Target, a DUF3846 domain-containing protein from Actinomycetes: MGVQAVKIDTEGVATVVDLGENTLKGFYEHIGCQWVDVVRLDPAKGFDMWIDDEGAVLAEPVLNVVATGIARQHGFDWQPYFGTVVFAASNDEGDTIDLPEEDRERLLAISKRWQEAPAR

Starting binder, a nanobody (VHH): QVQLVESGGGLVQPGGRLRLSCAASGFTGILKLVQWYRQSPGTERELVAAIFVRSGIKDYGDSVKGRFTISRDNAKTTVYLEMNSLKPEDTATYYCSARIGFGNYWGRGTQVTVSS

Predicted complex (target, then binder):
Amino acid sequence: MGVQAVKIDTEGVATVVDLGENTLKGFYEHIGCQWVDVVRLDPAKGFDMWIDDEGAVLAEPVLNVVATGIARQHGFDWQPYFGTVVFAASNDEGDTIDLPEEDRERLLAISKRWQEAPAR
Amino acid sequence: QVQLVESGGGLVQPGGRLRLSCAASGFTGILKLVQWYRQSPGTERELVAAIFVRSGIKDYGDSVKGRFTISRDNAKTTVYLEMNSLKPEDTATYYCSARIGFGNYWGRGTQVTVSS
Repeated sequence: MGVQAVKIDTEGVATVVDLGENTLKGFYEHIGCQWVDVVRLDPAKGFDMWIDDEGAVLAEPVLNVVATGIARQHGFDWQPYFGTVVFAASNDEGDTIDLPEEDRERLLAISKRWQEAPAR
Repeated sequence: QVQLVESGGGLVQPGGRLRLSCAASGFTGILKLVQWYRQSPGTERELVAAIFVRSGIKDYGDSVKGRFTISRDNAKTTVYLEMNSLKPEDTATYYCSARIGFGNYWGRGTQVTVSS
């Protein structure tokens, strides 16, 4: 029914979420912000990270260590990311589509390793 | 001074079509996200369509998906809403909103009336 995505919060917890049929509304609801933005982590594969566009300029910004690490793995290694993020897929026409199962499993595994790391 | 100017509204018959334009001017930043909202008297404002102008990533409200198409011009300063198969329930004031830098801006709206 709705579009499958993976949310990672600032505590590093990954959750598979249903964005619903109106995916932009879904991004706003799960991220919890007034303005979203999209970071094209792998444009060829349509792998995107949706963020709070104002996350770095909030009165009390909260670093998302896991999301920042994932972004660095994709070559975005010079800026941190703040707040809850949502990973999603898009097709060549710019529509948001189901995040492939292998990507969902990979993101969940990254979160699990982070949760199990000493002194996190 | 940032201005958003909607145009293209009007009176049409059911099954008709209209093309709305949202032209942004008076800014020095990047036009990041443009959204179309609509509102009928006595209702909440409804998100109709959105486009991230640089990437082309876009989305639609459930009630218009398949009938409306959002797009932008090559210069990425004007966003269009192509409205097809119009129904009386599409009657509303249509507003364009834009995110430019960290600023948020709204147009005055354009009336669309679909009369049976």

The site on the target included helix residues T23, L24 and F27, strand residues V36, D37, V38, R40 and W50, and loops bearing W35, D53, E54 and E93. Residues were numbered sequentially along each chain, without an antibody numbering scheme. All structures and binding effects described here were inferred by computation rather than observed. Each mutant was made from the incumbent, the best design up to that point, and compared with it.

## Mutant 1: I57T+N104R

The binder's I57, in CDR2, packed against target V38, R40 and W50, while its N104, in CDR3, packed against and hydrogen-bonded to target W35. I57T+N104R made for a far worse predicted binder. The mutant could not be placed reliably on the target, and this pair alone could not show which edit was responsible.

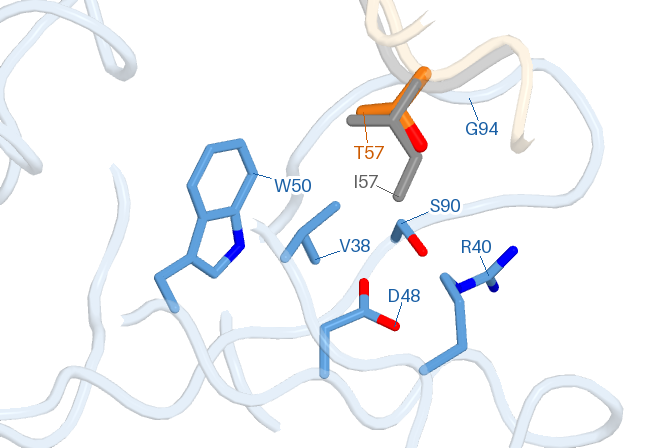
I57T in the mutant laid onto the earlier design's pose, with the old side chain gray, the new one orange and target residues, including V38, R40 and W50, blue. In every panel, a dashed line is a polar contact in that particular model; only those that persist from model to model count as bonds in the text.

## Mutant 2: I57T

I57T alone shortened the binder side chain lying on target V38, R40 and W50. It yielded a looser predicted binder, again with an uncertain pose. Threonine may have fitted this surface less well. The milder decline suggested that N104R had added to the previous loss.

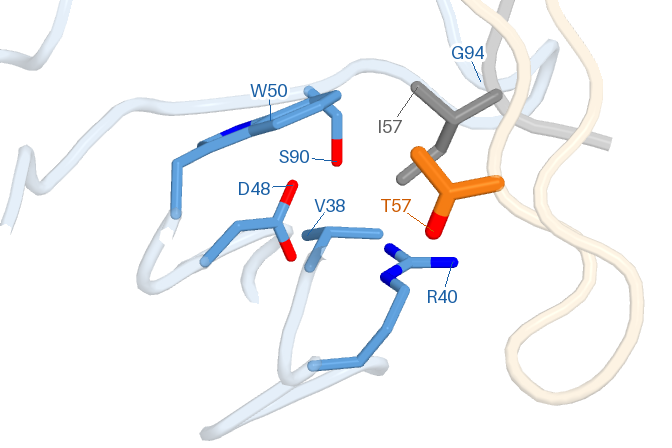
I57T beside target V38, R40 and W50.

## Mutant 3: K58A

The binder's K58, in CDR2, hydrogen-bonded to the backbone of target E93, paired backbone to backbone with G94 and formed a salt bridge with D95. Predicted affinity after K58A stood far below the incumbent's. No dependable pose emerged. Alanine retains the backbone groups, so the loss probably reflected removal of a long, positive side chain beside an acidic loop.

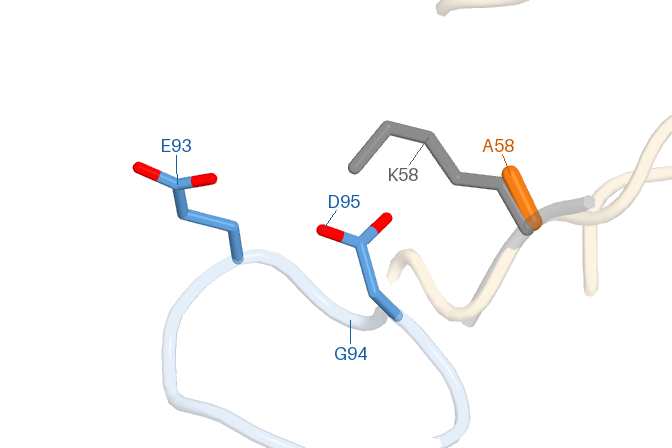
K58A beside target E93, G94 and D95.

## Mutant 4: R54K+D59M

Both edits fell in the binder's CDR2, where R54 had no persistent target contact and D59 packed against target T23 and L24, hydrogen-bonding to T23 and the L24 backbone. The computed outcome was an improvement, and the mutant became the incumbent.

Binder K54 likewise lacked a persistent contact, whereas M59 packed against target L24, F27 and W50. Binder F52 also reached target L24, and N104 lost its hydrogen bond to target W35. A flexible, nonpolar side chain plausibly suited the hydrophobic patch better than a carboxylate, although neither edit was tested alone.

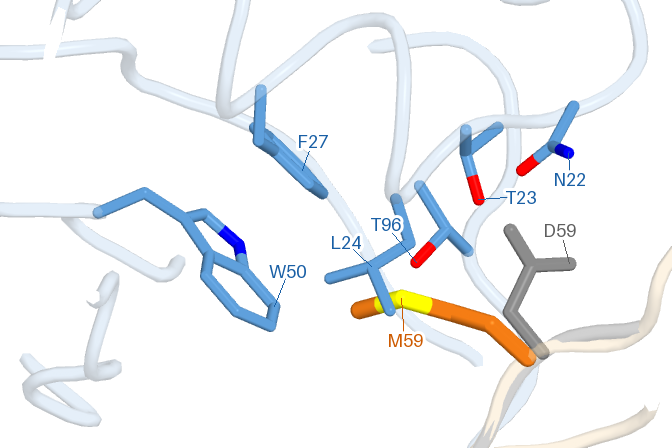
D59M beside target T23, L24, F27 and W50.

## Mutant 5: S55D

The binder's S55, in CDR2, rested against target R40. The predicted verdict on S55D was greatly reduced binding. The pose was unresolved, despite the apparent chance of a salt bridge with R40. Aspartate may have been too large here, or repelled by target D37.

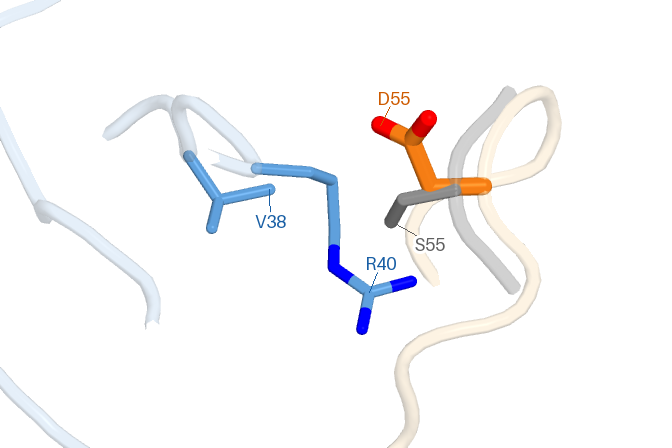
S55D beside target V38 and R40.

## Mutant 6: K58S

In the incumbent, binder K58 hydrogen-bonded to the backbones of target E93 and G94. With K58S, the binder was expected to grip the target far less well. Its placement was uncertain. A short hydroxyl side chain apparently replaced lysine's reach and charge no better than alanine had.

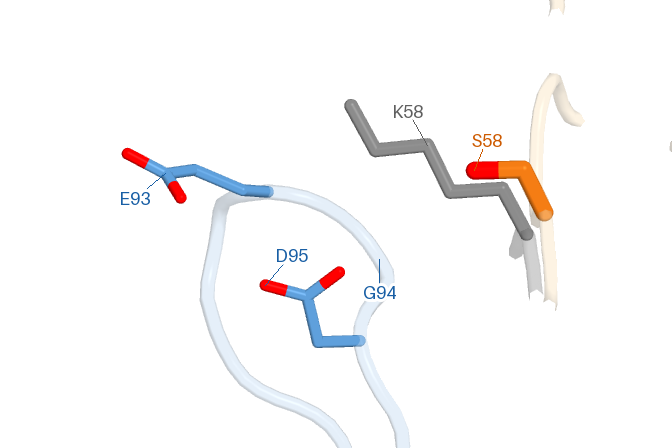
K58S beside target E93, G94 and D95.

## Mutant 7: Q35Y

The binder's Q35, in CDR1, only grazed target L24 and W35. Q35Y made for a much poorer binder in the prediction. No reliable complex was obtained. The light original contact may not have meant that there was room for an aromatic ring.

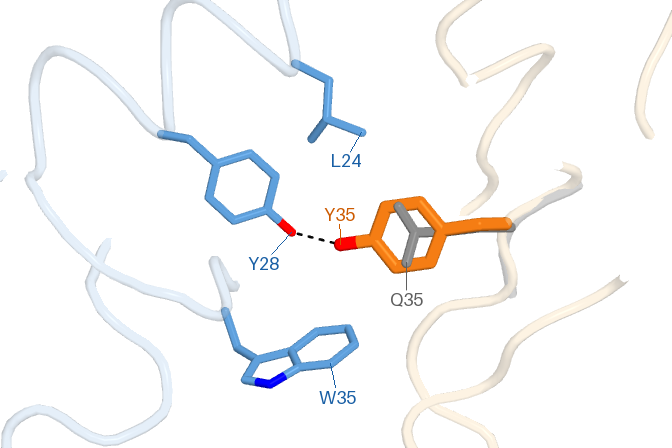
Q35Y beside target L24, Y28 and W35.

## Mutant 8: S55R+I57Y

Binder S55 lay against target R40, and binder I57 against target V38, R40, W50 and S90. Applied together, S55R+I57Y yielded a far looser predicted binder. The pose could not be established. Added bulk, or a positive charge beside target R40, could have been responsible, but the edits were not separated.

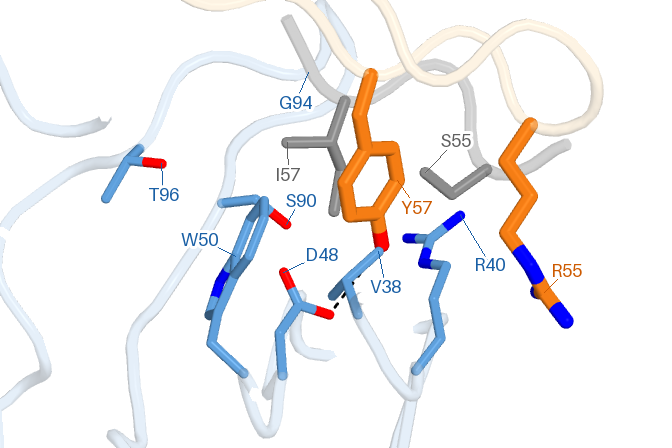
S55R+I57Y beside target V38, R40, W50 and S90.

## Mutant 9: I57L

I57L swapped the binder's isoleucine, packed on target V38, R40, W50 and S90, for its isomer. Computed affinity fell well below that of the incumbent. Leucine kept target V38 and R40 and reached G94, but lost W50 and S90. Binder F52 left target L24, while N104 regained its hydrogen bond to target W35. With hydrophobicity nearly unchanged, shape and contact with W50 were the likelier factors.

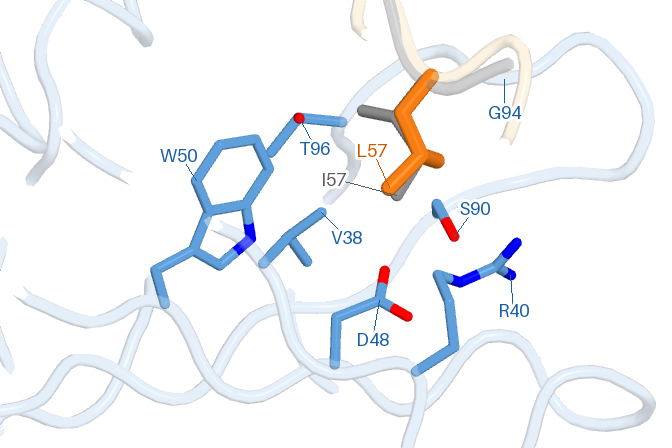
I57L beside target V38, R40, W50, S90 and G94.

## Mutant 10: F52L

The edit replaced the binder's CDR2 residue F52, whose ring packed against target L24, V36, V38 and W50. The predicted outcome was a steep decline. The mutant had no trustworthy pose. Leucine was probably too small to span this broad, nonpolar surface.

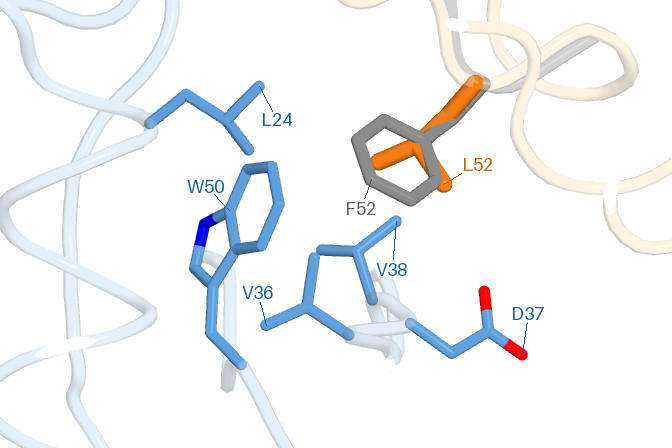
F52L beside target L24, V36, V38 and W50.

## Mutant 11: S55K

S55K put a long, positive side chain where the binder's serine touched target R40. The computed verdict was reduced binding. Lysine nevertheless formed a salt bridge with target D37, hydrogen-bonded to the V38 backbone and packed against R40. Binder N104 regained its bond to target W35, but F52 lost target L24. Accommodating a larger residue may have cost more than the new polar contacts returned.

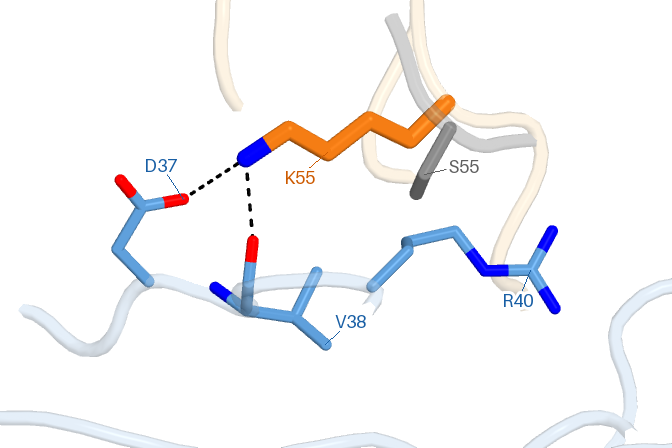
S55K beside target D37, V38 and R40.

## Mutant 12: M59L+F102R

Binder M59 packed against target L24, F27 and W50, and binder F102, in CDR3, against target D53 and E54. With M59L+F102R, the modelled grip on the target weakened.

Leucine kept methionine's partners, whereas arginine left the acidic pair and only brushed target V57. Elsewhere, binder K32 gained a salt bridge with target D37, binder Q35 and L47 reached target Y28, and binder F52 lost target L24. Losing the ring at 102 was a plausible cause, but was not isolated.

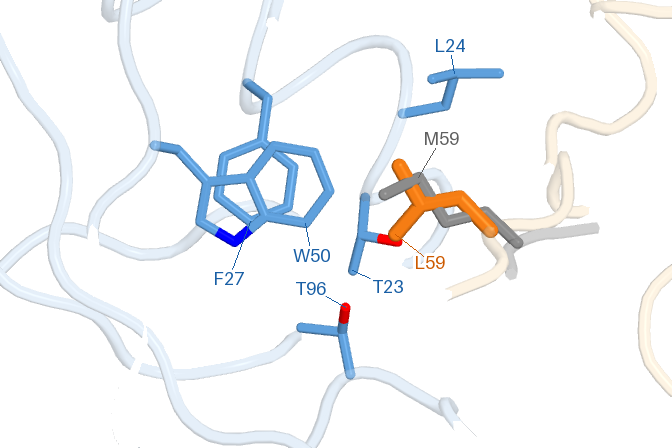
M59L beside target L24, F27 and W50.

## Mutant 13: N104E

The binder's N104 packed against target W35, by now without a hydrogen bond. N104E made for a better predicted binder and was carried forward. Glutamate also packed against W35, while binder F52 lost its packing on target V38 and binder R99 its packing on target E54. These contacts did not explain the gain.

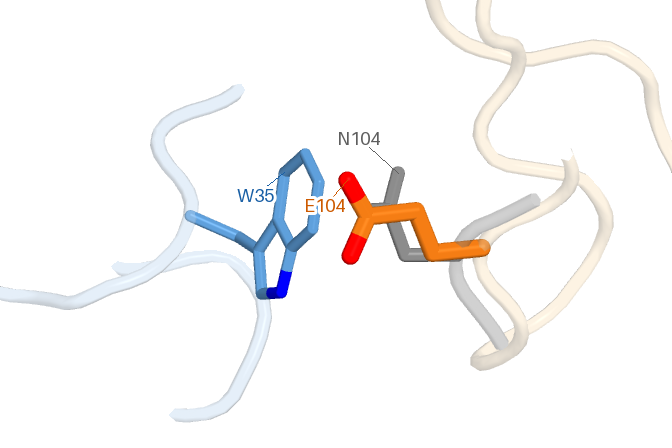
N104E beside target W35.

## Mutant 14: R99K

The binder's R99, in CDR3, packed against target W35 and formed salt bridges with D53 and E54. R99K yielded a much looser binder in the computation.

Lysine packed against W35 and E54 and kept the E54 bridge, but lost the one to D53. Binder K32 gained a bridge to target D37, and binder L47 and A50 met target L24, while F52, S55 and I57 each lost some packing. Arginine's broad guanidinium group probably spanned the acidic pair in a way that lysine could not.

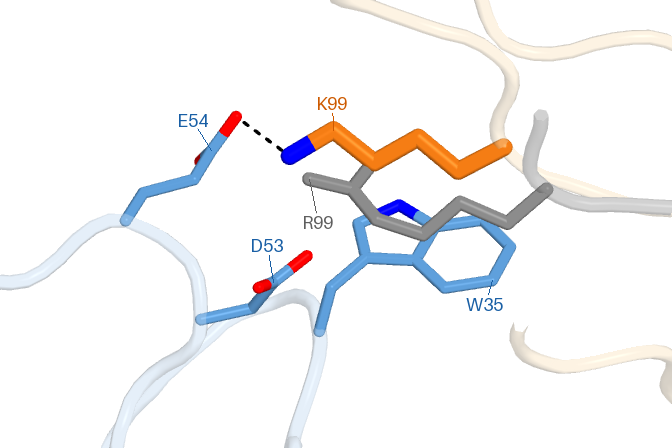
R99K beside target W35, D53 and E54.

## Mutant 15: F52I+R99D

Binder F52 lay on target L24, V36 and W50, and binder R99 engaged target W35, D53 and E54. Expected affinity after F52I+R99D stood far below the incumbent's. No credible pose was found. Either losing the ring or placing a negative charge beside the acidic pair could have sufficed, given the earlier single edits at these positions.

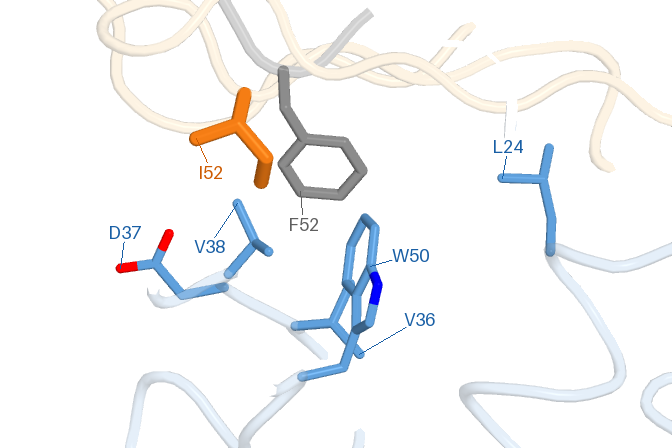
F52I beside target L24, V36, V38 and W50.

## Mutant 16: S55G

The edit removed the side chain of binder S55, which packed against target R40. The predicted outcome was an improvement, and the mutant replaced the incumbent.

Glycine only skimmed target R40 and G94. Binder K32 gained packing on target D53 and F52 on target D37, while I57 lost target R40. Since the larger residues had all fared worse, glycine may have relieved crowding or allowed a more favorable loop conformation.

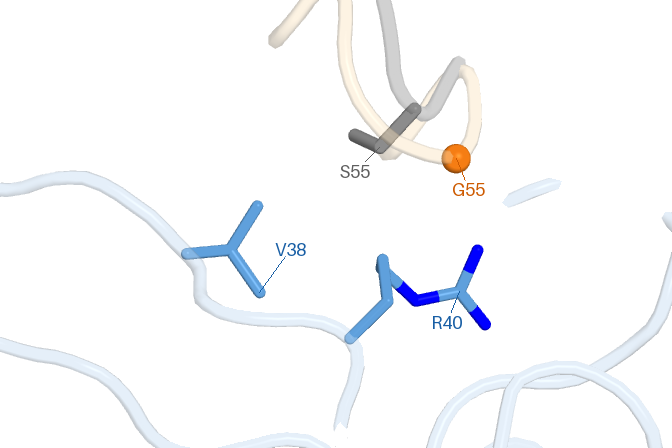
S55G beside target V38 and R40.

## Mutant 17: K58N

Binder K58 now retained only its backbone pairing with target G94. The predicted verdict on K58N was sharply reduced binding. Asparagine lost that pairing and made only glancing contact with target E93, G94 and D95. Binder G55 and I57 gained contacts with target R40, and M59 with target T23, while K32 and I57 lost packing on target D53 and S90, respectively. Lysine's length or charge may have held the backbones together.

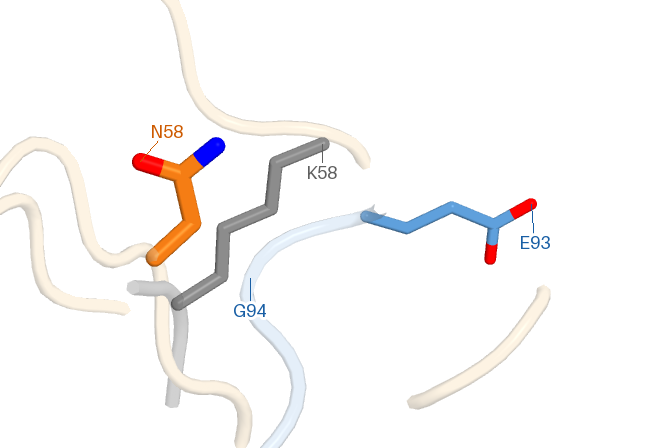
K58N beside target E93 and G94.

## Mutant 18: Q35M

Binder Q35 still made only marginal contact with target L24 and W35. With Q35M, the binder was predicted to hold the target less well. Methionine packed against W35, so the added contact did not account for the result. As with tyrosine, losing glutamine's amide may have mattered.

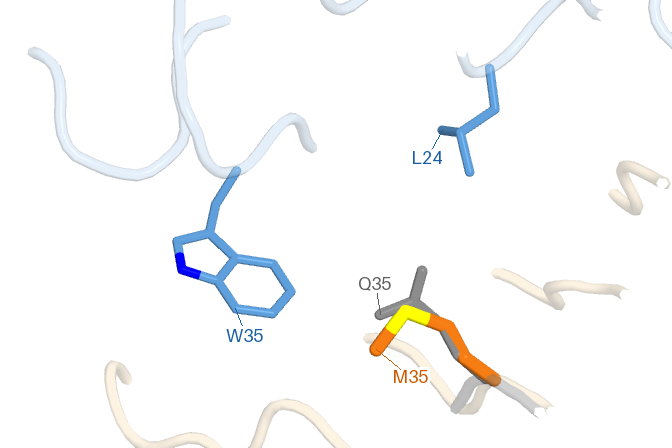
Q35M beside target L24 and W35.

## Mutant 19: I57N

Binder I57 packed against target V38, W50 and S90. I57N made for an essentially unchanged predicted binder, and the incumbent was retained. Asparagine kept V38 and W50, lost S90 and hydrogen-bonded to target D48. Binder F52, G55 and K58 gained contacts with target V38, R40 and G94, respectively. These additions may have offset the loss of nonpolar surface.

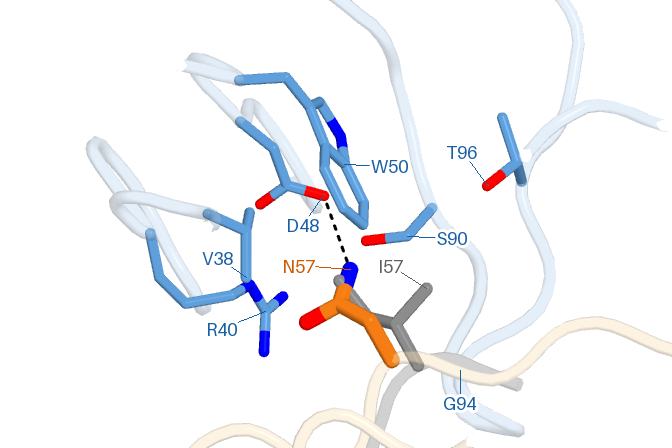
I57N beside target V38, D48, W50 and S90.

## Final design and requirements of the site

The best design was mutant 16, carrying R54K+S55G+D59M+N104E. It was predicted to bind far better than the starting nanobody, with a confidently modelled interface.

Final sequence: QVQLVESGGGLVQPGGRLRLSCAASGFTGILKLVQWYRQSPGTERELVAAIFVKGGIKMYGDSVKGRFTISRDNAKTTVYLEMNSLKPEDTATYYCSARIGFGEYWGRGTQVTVSS

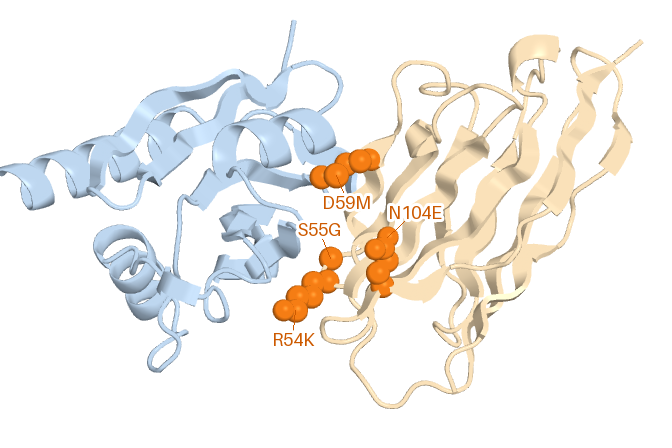
The final complex, with the target pale blue, the binder pale orange and side chains that differ from the start as orange spheres.

The predictions favored a nonpolar CDR2 core, with the ring of binder F52 over target L24, V36 and W50, and M59, introduced alongside K54, against target L24, F27 and W50. Binder position 57 suited isoleucine or asparagine, both of which touched target V38 and W50. Glycine was preferred at binder position 55, and lysine at 58 beside the target's E93–D95 loop.

In CDR3, the predictions favored arginine at 99 to bridge target D53 and E54, and glutamate at 104 beside target W35. Support for keeping binder F102 came only from a paired edit.

The changes to avoid, by the same predictions, were shorter side chains at 52 or 58, charged ones at 55, leucine or threonine at 57, lysine at 99, and tyrosine or methionine in place of binder Q35. Neither a conservative substitution nor an added contact reliably preserved computed affinity.